The target is a chorismate mutase from Kangiella, possibly a single domain of the enzyme.

Target sequence: MMPLDHLRSQIDTIDEQLLTLLKQRSQVIDQLSDLKGELGLPLHCPERERQIINNICSRNPTLYHQLDLVCIFRAVFNASLNLQLLKNTKQAG

Starting minibinder: DELQEALDLFDRYLEKLGKKVREGLADEDVTPEEILEAIAELARQFDRDAAELRREFRRRRRRQ

Structure prediction before any mutation:
Amino acid sequence: MMPLDHLRSQIDTIDEQLLTLLKQRSQVIDQLSDLKGELGLPLHCPERERQIINNICSRNPTLYHQLDLVCIFRAVFNASLNLQLLKNTKQAG
Amino acid sequence: DELQEALDLFDRYLEKLGKKVREGLADEDVTPEEILEAIAELARQFDRDAAELRREFRRRRRRQ
């Protein structure tokens, strides 16, 4: 097995794990959206997103630069917000 | 420092995003599709700002 092929296989395995975590995260976001609707809470919580980013970037256990981590998690947060907006669209009125 | 600048960029983005979402949801004339497009526009602006910041960090390293 070529060394390049071995590393690519490791990445494929890691990417499958990442997708599984995104699936789990989206399921929690969906449940949270239902609870927010029941409690009358806003769909977007900037303070929570700021807290998450501050924690991840200050701890940064990865080889990525902090700015790259911010870009990655911003995209994850956007996808989560889109999911909530599409689920909880305004009623016709 | 570079950490604080990255966090400040995200904070400014969050303020703009929050305003757009609140205003869009409160306005009966704004469709969900229009809110999603506004979010996409802010995401593109964030990416441009992040790219500029990344270039600035590289310039600082070359100067020490």
């Amino acid at each position: 097995m070529m060394p390049l092929d071995h590393l690519r296989s490791q990445i494929d395995t890691i990417d499958e794990q990442l997708l599984t975590l995104l699936k789990q995260r989206s399921q929690v976001i969906d449940q949270l959206s239902d609870l927010k609707g029941e409690l009358g809470l806003p769909l977007h919580c900037p303070e929570r997103e700021r807290q998450i980013i501050n924690n991840i970037c200050s701890r940064n256990p990865t080889l990525y630069h902090q700015l790259d981590l911010v870009c990655i998690f911003r995209a994850v947060f956007n996808a989560s917000l889109n999911l909530q907006l599409l689920k909880n669209t305004k009623q016709a009125g | 420092d570079e950490l604080q600048e990255a966090l400040d960029l995200f904070d400014r983005y969050l303020e703009k995003l929050g305003k757009k979402v609140r205003e869009g949801l409160a306005d009966e004339d704004v469709t969900p599709e229009e809110i999603l497009e506004a979010i996409a526009e802010l995401a593109r602006q964030f990416d441009r700002d992040a790219a500029e910041l990344r270039r600035e960090f590289r310039r600082r390293r070359r100067r020490q």

All structures and binding changes described here are predicted by computation, and none has been observed experimentally.

## Mutant 1: Leu7→Lys, Pro32→Val

Each mutant is built on and compared with the template, the best design so far, initially the starting binder. Leu7, in the binder's first helix, lies against target Ile53, Asn54 and Cys57. Pro32, in its second helix, rests on target Thr89.

With both replacements, predicted binding comes out stronger, and this mutant becomes the template.

Lys7 keeps target Asn54 and Cys57 but leaves Ile53. Val32 only grazes target Leu85, Leu86 and Thr89, and binder Phe46 loses target Val70. These contacts do not explain the gain, though lysine may suit a partly polar site.

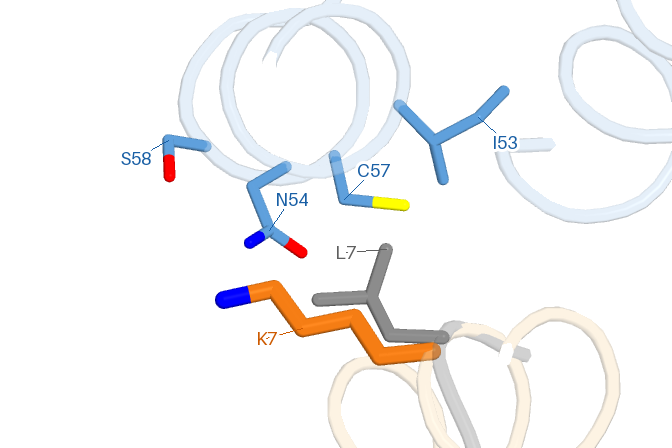
Leu7→Lys beside target Ile53, Asn54, Cys57 and Ser58, with the old side chain gray, the new one orange and target residues blue. Dashes in these pictures mark polar contacts in a single prediction; some don't hold up in repeat predictions, and the text doesn't count them.

## Mutant 2: Asp11→Glu, Val21→Ala

Both sit in the first helix, where Asp11 forms a salt bridge with target Arg50 and Val21 brushes target Leu81.

Under this variant, the modelled interaction is disfavoured, so the template stays.

Glu11 keeps the salt bridge and lies against Arg50, while Ala21 has no lasting contact. Binder Leu14 loses target Glu49, and binder Leu25 loses target Leu85. Since the charge pair survives, thinner hydrophobic packing is a plausible cause, though either replacement could be responsible.

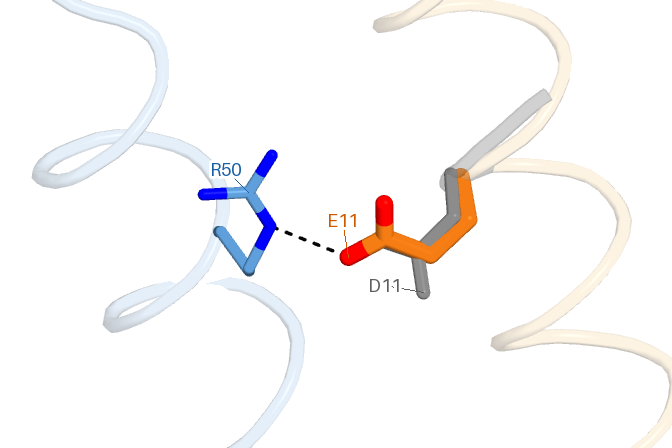
Asp11→Glu beside target Arg50.

## Mutant 3: Glu2→Leu, Ile35→Val, Ala50→His

Glu2, in the first helix, lightly touches target His65. In the second helix, Ile35 skims target Leu85 and Ala50 sits against target Leu67.

In the presence of these replacements, predicted binding appears greatly diminished, and none is kept.

The model cannot place the binder reliably, so new contacts are unknown. Histidine may be too large for the space alanine occupies, but its effect cannot be separated from the others.

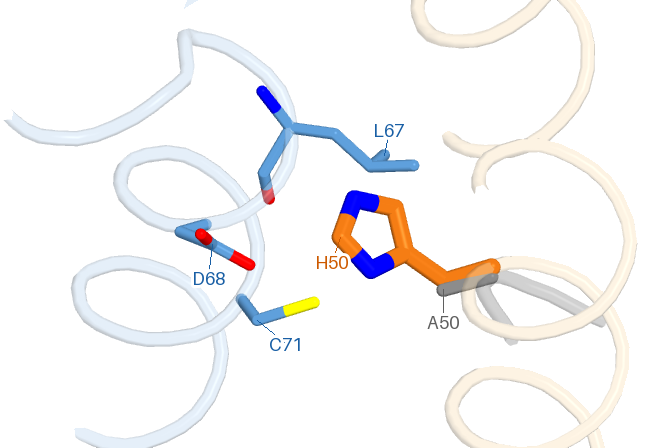
Ala50→His laid onto the template's pose, near target Leu67, Asp68 and Cys71.

## Mutant 4: Leu3→Glu, Gly18→His, Ile39→Val

In the first helix, Leu3 contacts target Cys57 and Gly18 just reaches target His44. Ile39, in the second, lies on target Leu81.

The predicted call on these three replacements is better binding, and they all enter the template.

Glu3 and Val39 keep their predecessors' partners. His18 hydrogen-bonds to target His44 and rests against Pro46. Binder Leu25 now meets target Leu43, and the backbone at binder Gly24 and Asp27 hydrogen-bonds to target Lys90. Histidine supplies a ring and a polar partner where glycine has no side chain, which may secure this end of the interface, although no mutant tests it alone.

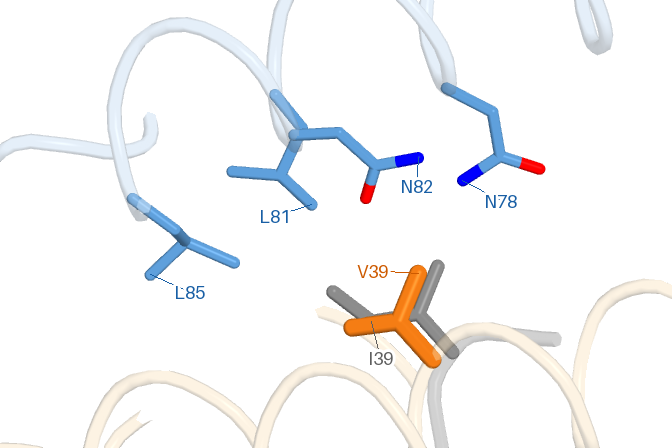
Ile39→Val among target Asn78, Leu81, Asn82 and Leu85.

## Mutant 5: Ala6→Leu, His18→Phe, Glu28→Thr

In the first helix, Ala6 sits against target Leu67, and His18 engages target His44 and Pro46. Glu28, in the loop between the helices, grazes target Lys90.

Predicted binding after these replacements is far worse than that of the template, which is retained.

No dependable complex emerges. Phenylalanine cannot make histidine's hydrogen bond, leucine may crowd Leu67, and threonine removes a negative charge near Lys90. Any of these could contribute.

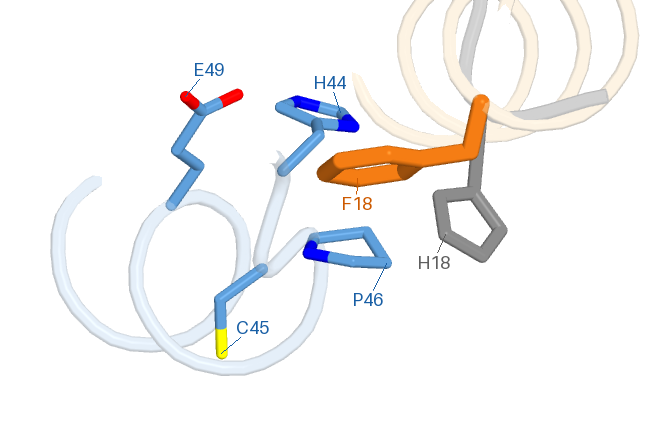
His18→Phe laid onto the template's pose, near target His44, Cys45, Pro46 and Glu49.

## Mutant 6: Leu14→Ala, His18→Leu

Leu14 fits against target Pro46, Glu49 and Arg50. One turn along the first helix, His18 shares Pro46 and hydrogen-bonds to target His44.

Once this pair is considered, binding is expected to decrease sharply, and the template stands.

Neither new residue holds a stable contact. Binder Leu17 also loses target His44, binder Leu25 loses target Leu43, and the bond from binder Gly24 to target Lys90 disappears. Removing both bulk and a hydrogen bond probably releases this stretch of helix from its site.

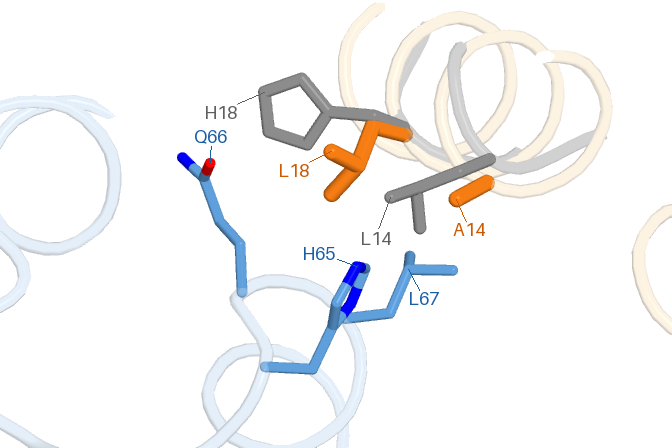
Leu14→Ala and His18→Leu, with the old binder laid onto the new pose and target His65, Gln66 and Leu67 drawn.

## Mutant 7: Glu28→Met, Phe46→Asn

Loop residue Glu28 makes glancing contact with target Lys90. Phe46, in the second helix, lies against target Cys71 and Arg74.

With these replacements, computed binding comes out much weaker, and both are dropped.

The binder's position becomes uncertain. An aromatic ring can cover cysteine and the long arginine side chain as a small amide cannot. Losing it seems the likelier cause, though Met28 may contribute.

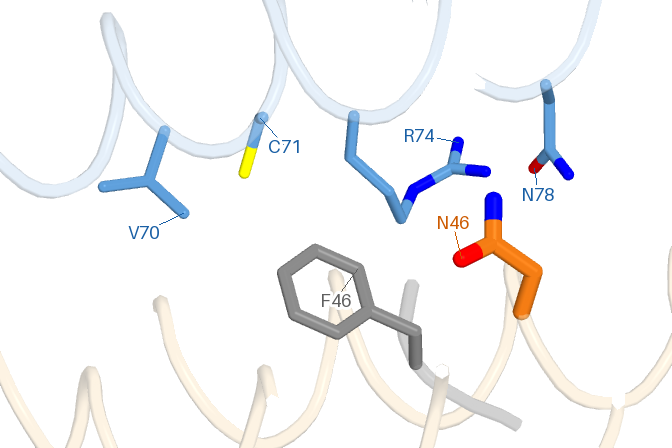
Phe46→Asn laid onto the template's pose, near target Val70, Cys71, Arg74 and Asn78.

## Mutant 8: Ala6→Tyr, Val30→Glu, Leu36→Asn

Ala6, in the first helix, touches target Leu67, and the backbone of loop residue Val30 hydrogen-bonds to target Lys90. Leu36, in the second helix, nestles against target Asn82, Leu85 and Leu86.

Under this variant, interaction is predicted to be strongly disfavoured, leaving the template unchanged.

There is no trustworthy pose to inspect. Asparagine is probably a poor partner for the target's leucines, and tyrosine may overfill position 6, as leucine may have done. Neither is tested separately from Glu30.

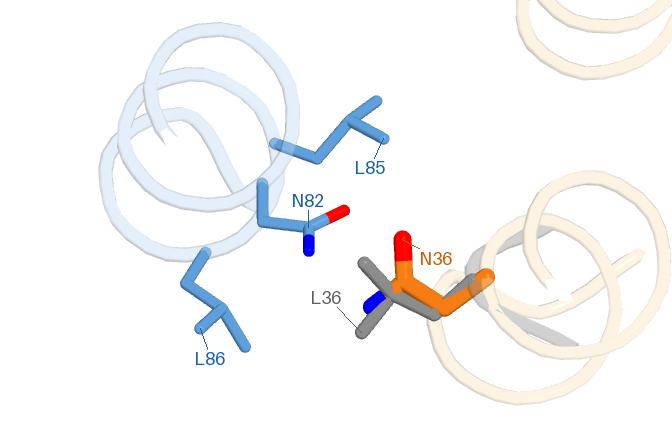
Leu36→Asn laid onto the template's pose, near target Asn82, Leu85 and Leu86.

## Mutant 9: Glu3→Phe

Glu3, near the start of the first helix, rests on target Cys57.

In the presence of Phe3, modelled binding appears severely diminished, so Glu3 stays.

This replacement alone is enough to leave the complex ill-defined. Earlier templates accommodate leucine here, so the trouble may be the bulky, rigid ring more than hydrophobicity itself.

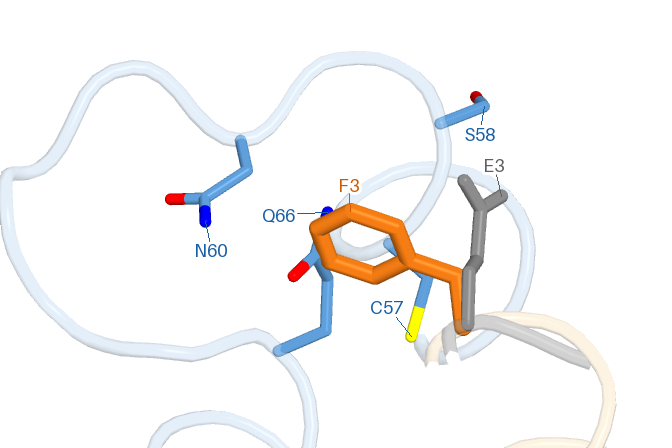
Glu3→Phe laid onto the template's pose, near target Cys57, Ser58, Asn60 and Gln66.

## Mutant 10: Lys7→Arg, Tyr13→Ile

Both belong to the first helix. Lys7 lies along target Asn54 and Cys57, while Tyr13 leans on target Arg74 and hydrogen-bonds to Asn78.

For this pair, the predicted call is much worse binding, and the template holds.

No reliable arrangement is found. Arginine preserves the charge at position 7, whereas isoleucine removes both ring and hydroxyl at 13. That makes Ile13 the stronger suspect, without clearing Arg7.

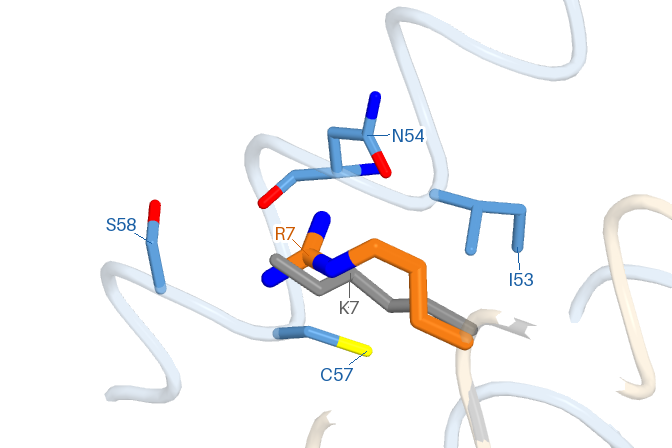
Lys7→Arg laid onto the template's pose, near target Ile53, Asn54, Cys57 and Ser58.

## Mutant 11: Phe10→Tyr, Phe46→Arg, Leu53→Phe

Phe10, in the first helix, is surrounded by target Glu49, Ile53, Val70, Arg74 and Phe77. In the second helix, Phe46 meets target Cys71 and Arg74, and Leu53 meets target Leu67.

Computed binding after these replacements is far worse than the template's, and all are discarded.

The model settles on no convincing complex. Tyr10 may force a hydroxyl into a largely hydrophobic pocket, Arg46 may repel target Arg74, and Phe53 may crowd Leu67.

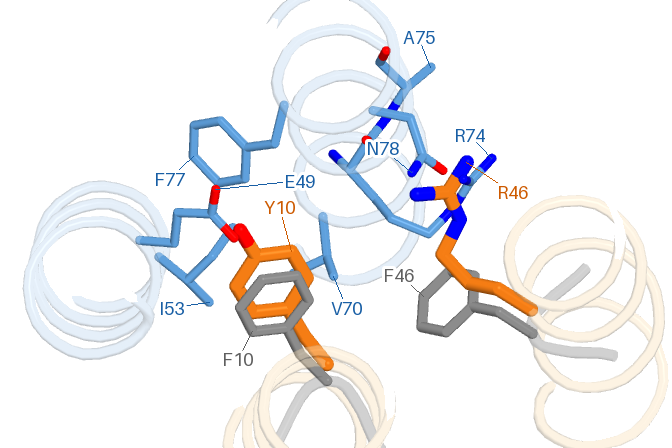
Phe10→Tyr and Phe46→Arg laid onto the template's pose, near target Glu49, Ile53, Val70, Arg74, Ala75, Phe77 and Asn78.

## Mutant 12: Glu3→Val, Leu14→Phe, Phe57→Leu

In the first helix, Glu3 touches target Cys57, and Leu14 touches target Pro46, Glu49 and Arg50. Phe57, late in the second, covers target His65 and Leu67.

Once these changes are included, binding is expected to fall steeply, so the template remains.

The pose is too doubtful to yield contacts. Valine favours helices less than glutamate, Phe14 adds bulk at a closely packed site, and Leu57 offers less surface. Their shares of the loss are unknown.

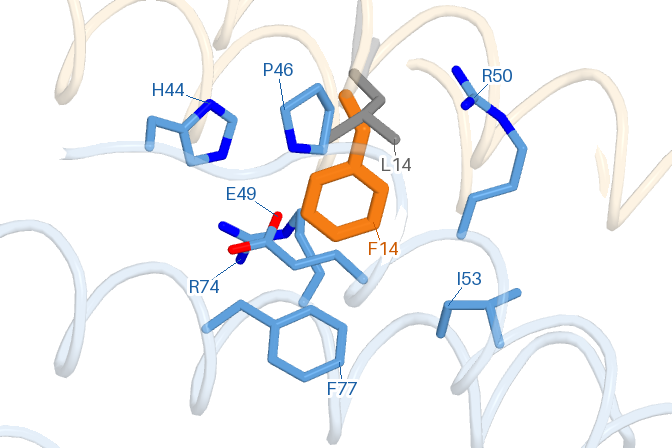
Leu14→Phe laid onto the template's pose, near target His44, Pro46, Glu49, Arg50, Ile53, Arg74 and Phe77.

## Mutant 13: Ala43→Trp, Phe46→Asp

These are neighbours on the second helix. Ala43 skims target Arg74 and Asn78, and Phe46 presses on target Cys71 and Arg74.

With this pair, predicted binding comes out far weaker, and neither is adopted.

The binder again lacks a credible placement. Aspartate could in principle pair with Arg74, but binder Asp47 already does so in the template. Lost ring packing, crowding by tryptophan, or both may be responsible.

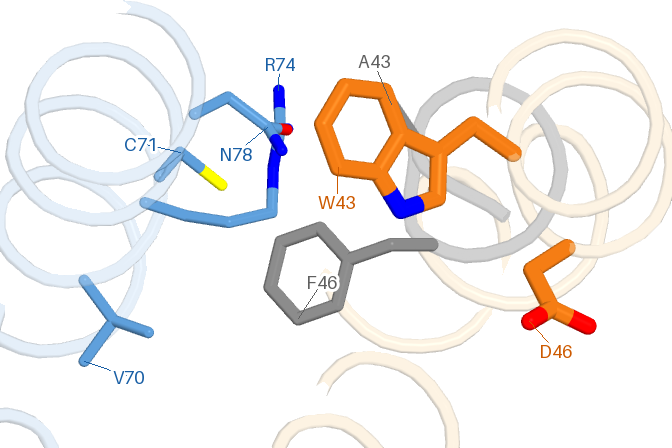
Ala43→Trp and Phe46→Asp laid onto the template's pose, near target Val70, Cys71, Arg74 and Asn78.

## Mutant 14: Lys20→Ile

Lys20, in the first helix, has no persistent contact with the target.

Under the Ile20 variant, the modelled interaction is favoured, and this becomes the template.

Ile20 also stays clear of the target. However, binder Val21 now packs against target Leu81, and binder Tyr13 switches its hydrogen bond from target Asn78 to Arg74. The benefit therefore seems indirect, perhaps from altered packing within the binder.

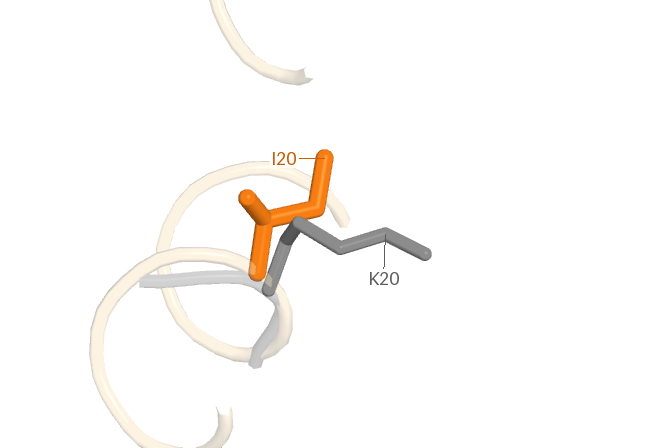
Lys20→Ile, with no target residue near enough to be drawn.

## Mutant 15: Glu3→Asp, Leu36→Phe, Phe46→Gln

Glu3, in the first helix, contacts target Cys57. In the second, Leu36 contacts target Asn82, Leu85 and Leu86, and Phe46 contacts target Cys71 and Arg74.

In the presence of these replacements, predicted binding appears greatly reduced, and the template is kept.

The complex cannot be modelled with confidence. Like the earlier polar replacements of Phe46, glutamine gives up the ring, which may be the common problem. The shorter Asp3 and bulkier Phe36 could also matter.

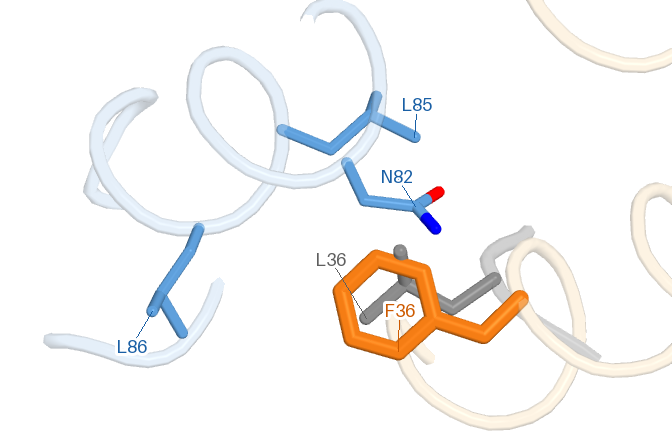
Leu36→Phe beside target Asn82, Leu85 and Leu86.

## Mutant 16: Tyr13→Phe

Tyr13, in the first helix, both lies against target Arg74 and hydrogen-bonds to it.

For Phe13, the predicted call is worse binding, so tyrosine stays.

The ring still rests on Arg74, but the hydrogen bond is gone, and binder Val32 shifts from target Thr89 to Lys90. Since only the hydroxyl is removed, its bond probably contributes. The milder loss than in the Ile13 mutant fits a role for the ring too, though that mutant also carries Arg7.

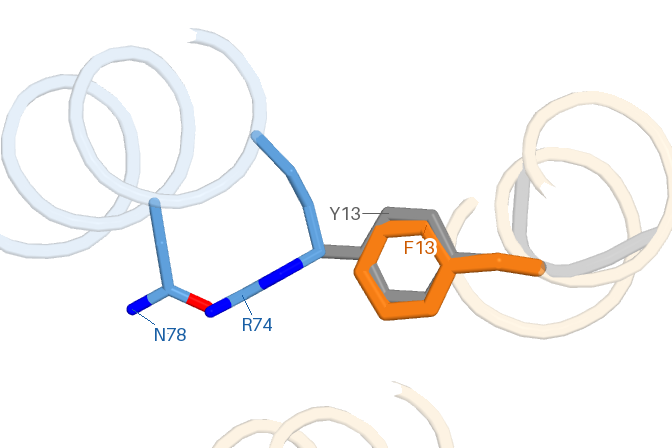
Tyr13→Phe beside target Arg74 and Asn78.

## The best design

The best design is mutant 14, which carries Leu3→Glu, Leu7→Lys, Gly18→His, Lys20→Ile, Pro32→Val and Ile39→Val. It is predicted to bind far better than the starting binder, through a confidently modelled interface.

Final sequence: DEEQEAKDLFDRYLEKLHKIVREGLADEDVTVEEILEAVAELARQFDRDAAELRREFRRRRRRQ

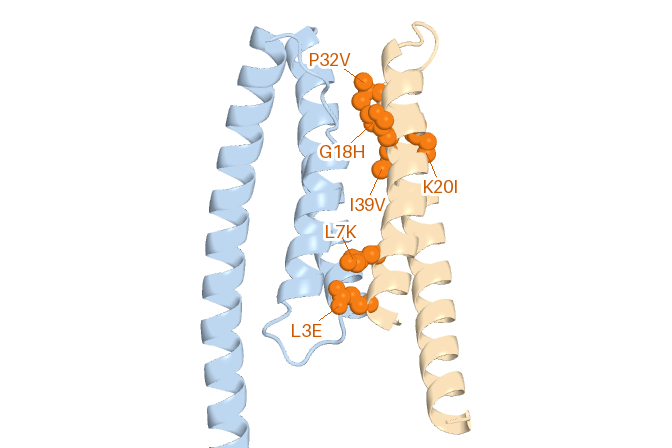
The whole final complex, with the target pale blue, the binder pale orange and side chains that differ from the start as orange spheres.

## What this target wants

The predictions favour a binder that surrounds target Arg74 with the rings of Phe10, Tyr13 and Phe46, a hydrogen bond from Tyr13 and a salt bridge from Asp47. Binder Asp11 and Arg54 add salt bridges to target Arg50 and Asp68.

At one end, the models favour binder Leu14 and a hydrogen-bonding His18 around target His44 and Pro46. Aliphatic side chains at binder positions 17, 21, 25, 32, 35, 36 and 39 cover the patch formed by target Leu81, Leu85 and Leu86. At the other end, a small Ala6 joins Leu53 and Phe57 around target Leu67, while the flexible Glu3 and Lys7 lie against target Cys57. Isoleucine is preferred to lysine at binder position 20, despite making no steady contact.

Single replacements argue against phenylalanine at binder position 3 and against removing the Tyr13 hydroxyl. Combined replacements argue, less certainly, against polar residues at 46, bulk at 6, 43 or 50, nonpolar substitutes for His18, and departures from leucine at 14 or 36.